An antibody Fv against a winged helix-turn-helix protein

The target was a winged helix-turn-helix domain-containing protein from Halobacteriales, possibly just one domain of it: MSERQPAEWMCNLDERIMELLKREGWATARHIERTMRMNASKGRSYERLRMLTYAGLVAPIFEDSTMYELTREGQMYLAGELDAQHQPRPNPQAV

The starting binder was an antibody Fv: VH: EVQLVQSGAEVKKPGESLRISCKGSGYTSYAIILTWVRQMPGKGLEWMGRIYLDSSDTNYSPSFQGHVTISADKSISTAYLQWSSLKASDTAMYYCARLVGLRALIFAYWGQGTLVTVSS VL: DIQMTQSPSSLSASVGDRVTITCRASQSIGEDLNWYQQKPGKAPKLLIYAADDLASGVPSRFSGSGSGTDFTLTISSLQPEDFATYYCQQGSGSYPITFGQGTKVEIK

Here is the predicted structure of the unmutated complex.
């Protein structure tokens, strides 16, 4: 119903990752690489998973887990119910 | 961190009713699925059924359909396993676990277990 | 229903031994096979998921392999704390969810 409200740092792969997580429940960077029809190398996908995690849109299932799942905020984003610009802005170097 | 805390051990007589609980905390996921697993003394693990915490949508193992009731109270993040009339053969350890995935299913987190003893 | 058969049902081994446990599914489950460790008096714990991926905090002496119907759990150098029962579980999304019957590992 509502249009998604992306932040400027987000890219198309981020959208596809969150959609996959909603559909399948969890994914790894390797699984994303194997199933995506776009350029989604394991390294690229892991980078996006970290960015999405910092923004609170996805989360690892366990501490140090390679498996990620969609958060409540991530589902709200996909439904157009959350403005991603109001989430923490990812900075991979900040931590 | 996700934690699942189960209600305490129970000693019951045949024919009595019982409800045991599993309370979760630390969830960040959009959808939470809780499941119950029976382990009879000295035996293996048997999946009993699962429930979506939010919608109360349930699926039972054929072996347990009609024998137990699985329910939830999402306001307190709690799932329940209930018998209307216990039998001695219900004596077992009962675990709750968080089931993750839709395509590929994993028991990611486990509660500490609830020992149910049914004897005359 | 997908039946899971583990072999052996039990084994005894010495500290330092290589231990191998197998699990066979009655029909193909791809790579959707998980392994759990259960120590006496404790809840099961996820050990390996998706046939070969180690769960958080699991020592590297544990490894998994296989696809389709035949899967293997290996402990490369058995330690005293590895005394436990190990279960495989099919996670292919097919209900009912089923476990293998378990493999009890005893230290000599």

All structures and binding outcomes here were computed predictions, and none was measured. Numbering runs sequentially along each chain, without an antibody scheme. Binder residues are labelled heavy-chain or light-chain, and unlabelled residues belong to the target.

The site spanned two target loops, one bearing Trp26 and the other Ile61, Phe62 and Met67, along with the strand carrying Glu69 and Leu70 and the nearby helices. The binder's CDR-H3 loop reached from Glu24 across Trp26 to Phe62, while CDR-H1 lay along Glu69 to Arg72. The light chain added contacts with both target loops and a salt bridge to Arg34. Each variant was built on and compared with the baseline, the best design up to that point.

The first variant was heavy-chain Y30N+A104Y. The original tyrosine had rested against Arg72 and Gln75 and shared a backbone hydrogen bond with Leu70, while the alanine had contacted Trp26. After these substitutions, the binder was predicted to hold the target more loosely than the baseline. Heavy-chain Tyr104 kept the Trp26 contacts, but heavy-chain Asn30 retained only Arg72. That made position 30 the likelier cause, though neither change was tested alone.

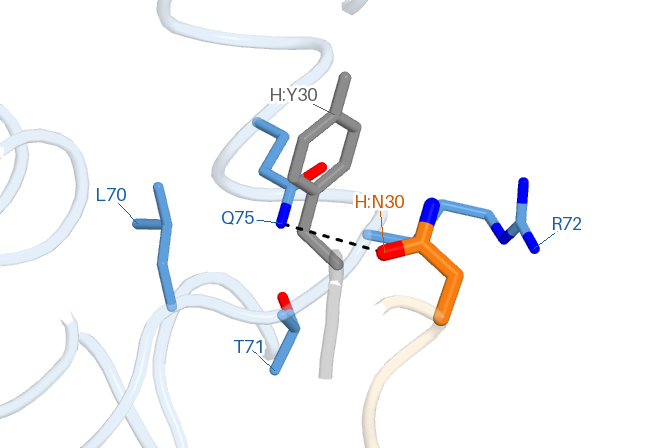
Heavy-chain Y30N near target Leu70, Arg72 and Gln75, with the old side chain gray, the new one orange and the target blue. Only one of the repeated predictions is pictured each time, with dashes for its possible hydrogen bonds; the text follows the consensus of the predictions, so the two can differ.

Heavy-chain R98H+R103S replaced two arginines that had formed salt bridges with Glu69 and Glu24, respectively. Carrying both, the binder was predicted to bind far worse than the baseline. It could not be placed reliably on the target, so there were no contacts to interpret. Removing two positive charges facing acidic residues was a plausible cause.

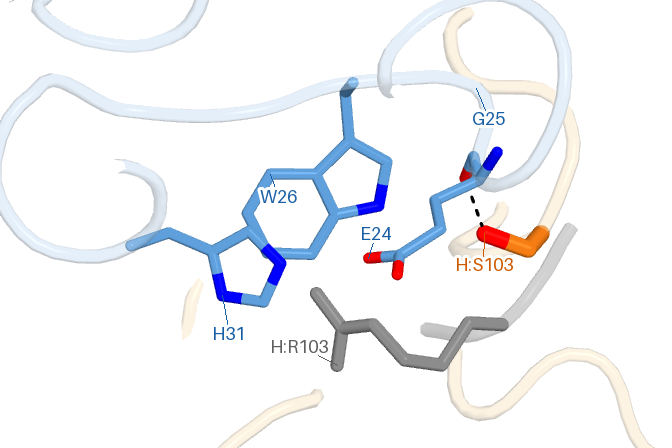
Heavy-chain R103S with target Glu24, Trp26 and His31.

Heavy-chain A104Q lengthened the alanine that lay against Trp26 and hydrogen-bonded to it through its own backbone. In this variant, the modelled association was about as strong as in the baseline, which stayed unchanged. Both contacts survived, and heavy-chain Arg103 gained a hydrogen bond to His31. An interaction made through the backbone probably left some freedom in the side chain.

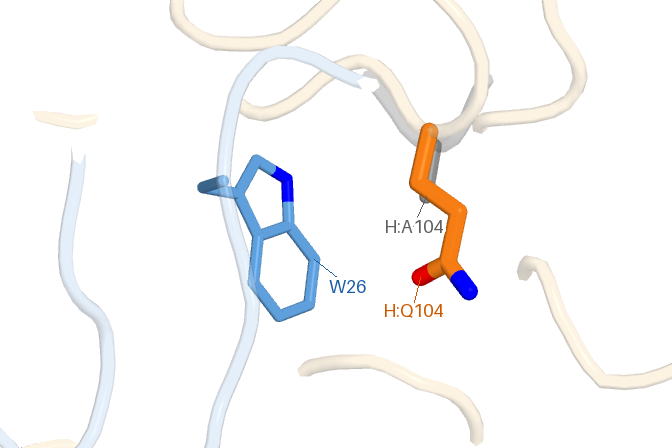
Heavy-chain A104Q beside target Trp26.

Heavy-chain V100T put a hydroxyl in place of one methyl of a valine that touched Ile61. After this substitution, the predicted hold was looser than the baseline's. Threonine still met Ile61, and light-chain Asp53 gained a salt bridge to Arg30. With shape nearly conserved, the likely cost was burying a polar group against a hydrophobic surface.

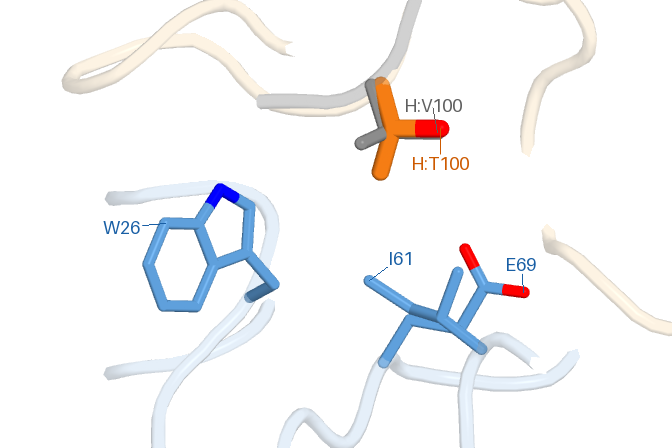
Heavy-chain V100T among target Trp26, Ile61 and Glu69.

Heavy-chain A108V+Y109V changed two residues that leaned on Phe62, the tyrosine also hydrogen-bonding to the Ile61 backbone. Carrying the pair, the binder was predicted to bind much like the baseline, and it was not kept. Heavy-chain Val108 only grazed Ile61, Phe62 and Met67, and heavy-chain Val109 made no lasting contact. A new salt bridge from light-chain Asp53 to Arg30 may have offset some of the loss.

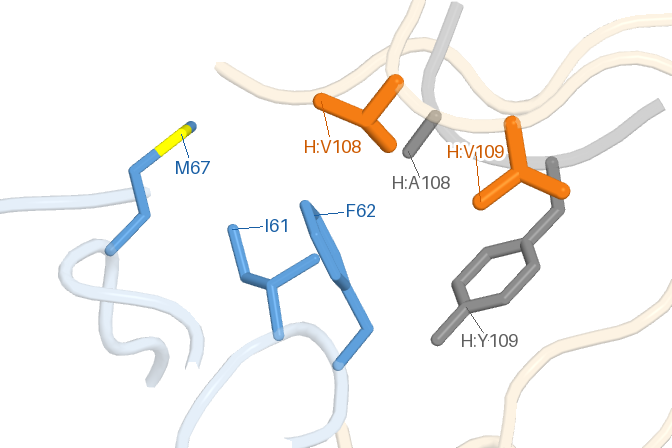
Heavy-chain A108V+Y109V with target Ile61, Phe62 and Met67.

Heavy-chain A108V alone enlarged the alanine beside Phe62. In this variant, predicted binding was stronger than in the baseline, and it became the new baseline. The valine fitted against both Ile61 and Phe62, apparently filling out a hydrophobic patch. Light-chain Ser56 reached Phe62, light-chain Asp52 paired with Arg30, and heavy-chain Glu1 no longer sat near the like-charged Glu63. In the preceding variant, losing the tyrosine had probably cancelled this benefit.

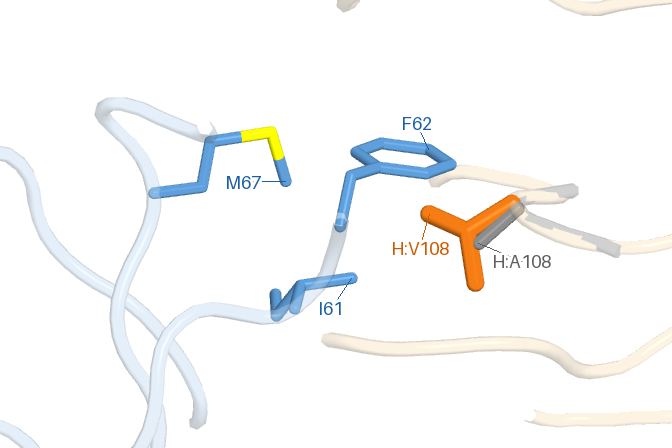
Heavy-chain A108V with target Ile61, Phe62 and Met67.

Heavy-chain S29N+Y109W altered a serine hydrogen-bonded to Glu69 and the tyrosine at Ile61 and Phe62. After these substitutions, the binder was expected to grip less tightly than the new baseline. The asparagine kept Glu69 and added a bond to the Leu70 backbone, but the tryptophan found no stable partner. CDR-H1 also lost its two backbone-to-backbone bonds, with Leu70 and Arg72, so either change could have been responsible.

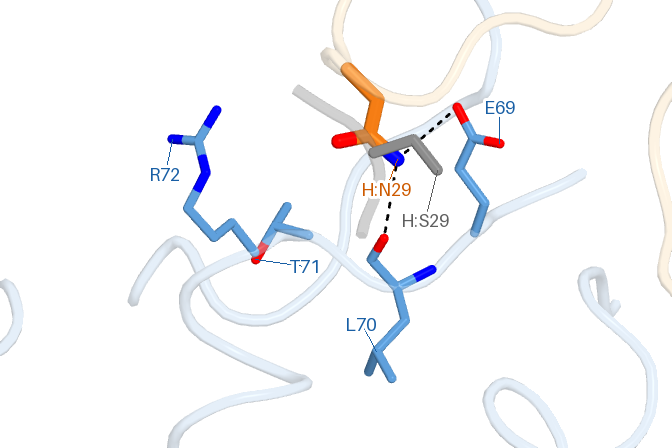
Heavy-chain S29N beside target Glu69, Leu70 and Arg72.

Heavy-chain R98V + light-chain Y49V replaced the arginine paired with Glu69 and a tyrosine that touched Trp26 and Met67 and hydrogen-bonded to Thr66. With both, computed binding was far worse than the baseline's. Light-chain Val49 kept the nonpolar contacts but lost Thr66, while heavy-chain Val98 engaged nothing consistently. The two CDR-H1 backbone bonds also disappeared, suggesting that the disturbance spread beyond the substituted sites.

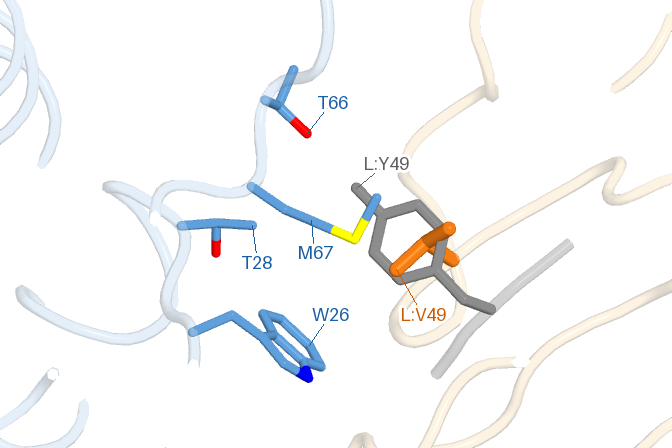
Light-chain Y49V with target Trp26, Thr66 and Met67.

Heavy-chain R103N+Y109F removed the charge facing Glu24 and the hydroxyl of the tyrosine bonded to Ile61. In this variant, the predicted interaction was weaker than in the baseline. The asparagine merely brushed Arg23. Phenylalanine lay against Ile61 and Phe62 without the hydrogen bond, and three other packing contacts on that loop were lost. The hydroxyl may have helped position the patch, but the pairing left that uncertain.

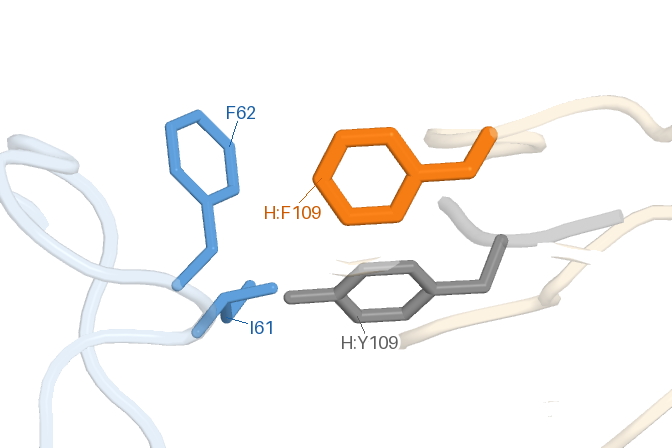
Heavy-chain Y109F beside target Ile61 and Phe62.

Heavy-chain Y30T shortened the tyrosine that, in this baseline, covered Leu70 and Gln75. After the substitution, the modelled hold was looser than the baseline's. Threonine made no persistent contact, both CDR-H1 backbone bonds went, and heavy-chain Tyr109 lost its bond to Ile61. The ring probably helped seat CDR-H1 so that its backbone could pair with the target's.

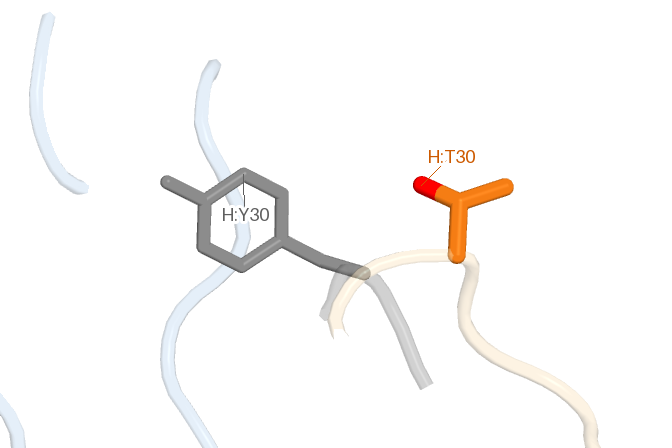
Heavy-chain Y30T, with the old binder overlaid on the new pose and no target residue near enough to draw.

Heavy-chain I106A + light-chain S56R changed an isoleucine resting on Trp26 and a serine that touched Phe62 and bonded to the Glu63 backbone. Carrying these, the binder was predicted to bind far worse than the baseline. No dependable pose emerged. Lost packing at Trp26 or crowding by the long arginine could each have contributed.

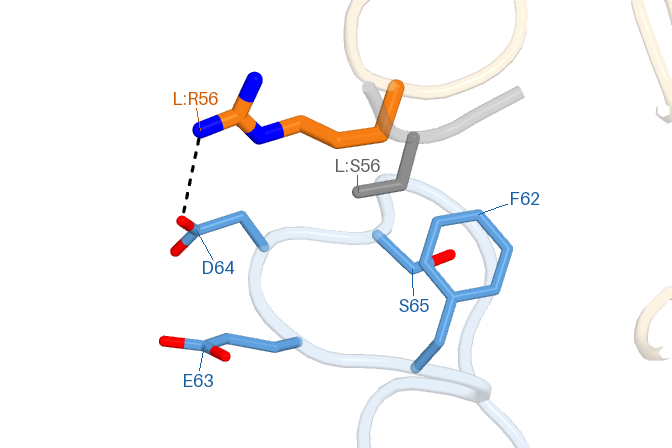
Light-chain S56R near target Phe62, Glu63 and Asp64.

Heavy-chain G101E+I106L replaced a glycine that skimmed Glu24, Gly25 and Trp26, together with the isoleucine on Trp26. In this variant, predicted binding was far weaker than in the baseline, and the arrangement of the complex was uncertain. Glutamate might have been repelled by Glu24 or strained a turn that needed glycine, although the leucine's share was unknown.

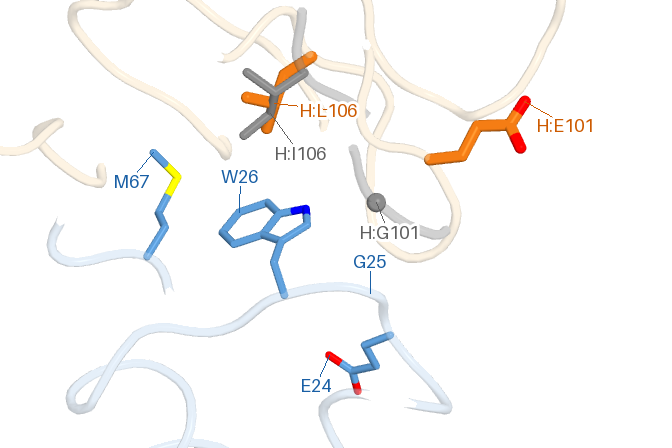
Heavy-chain G101E+I106L with target Glu24, Gly25, Trp26 and Met67.

Heavy-chain Y109E put an acid in place of the tyrosine at Ile61 and Phe62. After this substitution, the binder was predicted to hold on less tightly than the baseline. Glutamate scarcely reached either residue, and light-chain Leu46 lost Phe62, although heavy-chain Arg98 picked up a bond to the Ile61 backbone. A carboxylate offers neither a ring nor a hydrogen-bond donor, which probably explained the poor fit.

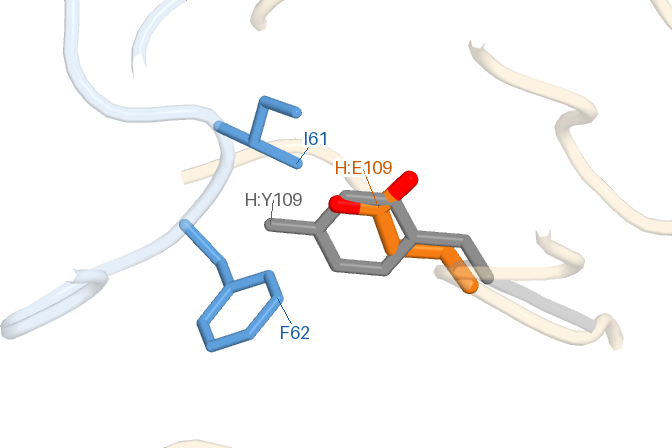
Heavy-chain Y109E beside target Ile61 and Phe62.

Heavy-chain R98K+V100K placed lysines at the Glu69 salt bridge and at the valine lying against Trp26 and Ile61. Carrying them, the binder was expected to bind far worse than the baseline. No trustworthy pose was found. A buried charge at heavy-chain position 100 would fit the earlier threonine result, but lysine might also have failed to reproduce the arginine's geometry.

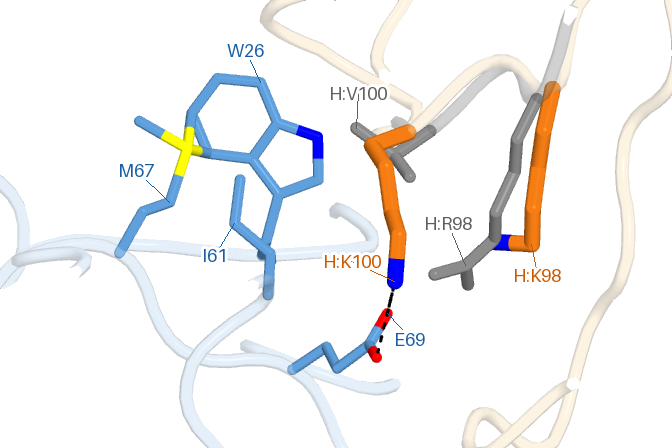
Heavy-chain R98K+V100K among target Trp26, Ile61, Met67 and Glu69.

Heavy-chain Y30L+I106L substituted leucine for the tyrosine on Leu70 and Gln75 and for the isoleucine on Trp26. In this variant, the computed association was weaker than in the baseline. Heavy-chain Leu106 still met Trp26, whereas heavy-chain Leu30 touched only Arg72 and lacked the backbone bond to Leu70. This hinted that hydrophobicity alone could not replace the tyrosine.

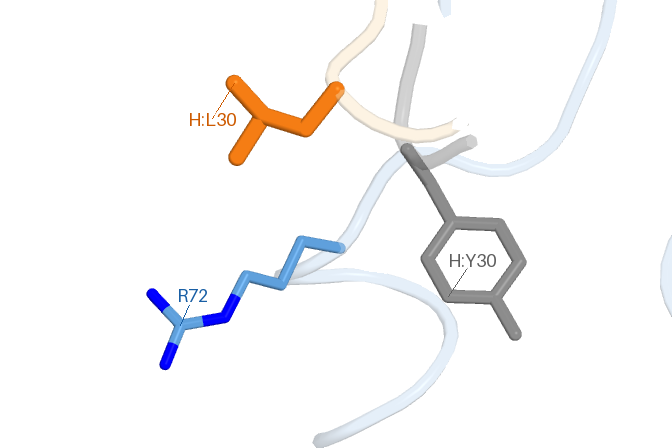
Heavy-chain Y30L near target Arg72, with the old binder overlaid on the new pose.

Heavy-chain R103I exchanged the arginine that both lay against Glu24 and formed a salt bridge with it. After the substitution, the predicted hold was about as tight as the baseline's, and the arginine stayed. Isoleucine preserved the packing without the charge, suggesting that contact mattered more here than the salt bridge. It also shifted suspicion in heavy-chain R98H+R103S toward position 98, without clearing the serine.

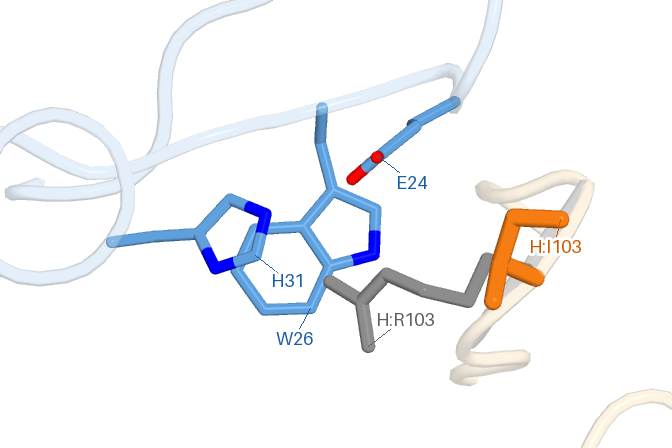
Heavy-chain R103I with target Glu24, Trp26 and His31.

Heavy-chain L102V+A104S changed residues that touched Glu24 and Trp26, respectively, each also hydrogen-bonding through its backbone. Carrying both, the binder was predicted to bind better than the baseline and replaced it. Both positions kept their contacts, and heavy-chain Glu1 again lay near Glu63, so the contacts did not explain the gain. A better-settled loop was possible, but neither substitution could be credited alone.

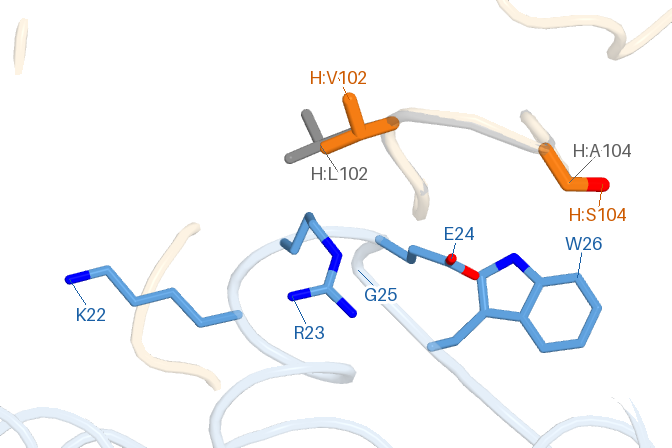
Heavy-chain L102V+A104S along target Lys22 to Trp26.

The best design overall carried heavy-chain L102V+A104S+A108V: VH: EVQLVQSGAEVKKPGESLRISCKGSGYTSYAIILTWVRQMPGKGLEWMGRIYLDSSDTNYSPSFQGHVTISADKSISTAYLQWSSLKASDTAMYYCARLVGVRSLIFVYWGQGTLVTVSS VL: DIQMTQSPSSLSASVGDRVTITCRASQSIGEDLNWYQQKPGKAPKLLIYAADDLASGVPSRFSGSGSGTDFTLTISSLQPEDFATYYCQQGSGSYPITFGQGTKVEIK

Its predicted binding was far better than that of the starting Fv, though its interface was modelled with only moderate confidence.

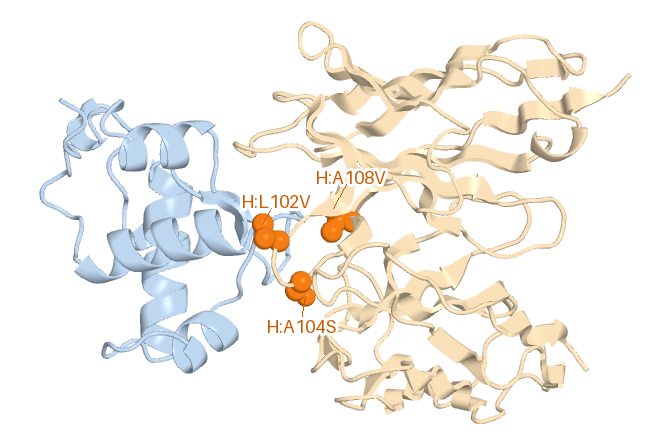
The final complex, with the target pale blue, the binder pale orange and side chains that differ from the start as orange spheres.

Taken together, the predictions favored close hydrophobic cover over target Trp26, Ile61 and Phe62. On the heavy chain, that meant valine at 100 and 108, and tyrosine at 109 to supply both a ring and a hydrogen bond. They also favored heavy-chain Tyr30, apparently as support for backbone pairing with Leu70 and Arg72. Heavy-chain positions 102 to 104 were more accommodating: valine at 102 with serine at 104 was preferred, and either arginine or isoleucine served at 103 against Glu24.

The predictions also supported keeping heavy-chain Arg98 opposite Glu69, heavy-chain Gly101 and Ile106 and light-chain Tyr49 around Trp26, and the small light-chain Ser56 beside Phe62, although these were only ever changed in pairs. They disfavored polar or charged side chains at heavy-chain 100, smaller nonaromatic ones at heavy-chain 30, and an acid at heavy-chain 109. Extra salt bridges to Arg30 or Arg34 appeared even in variants predicted to bind worse, so they were no dependable substitute for that central fit.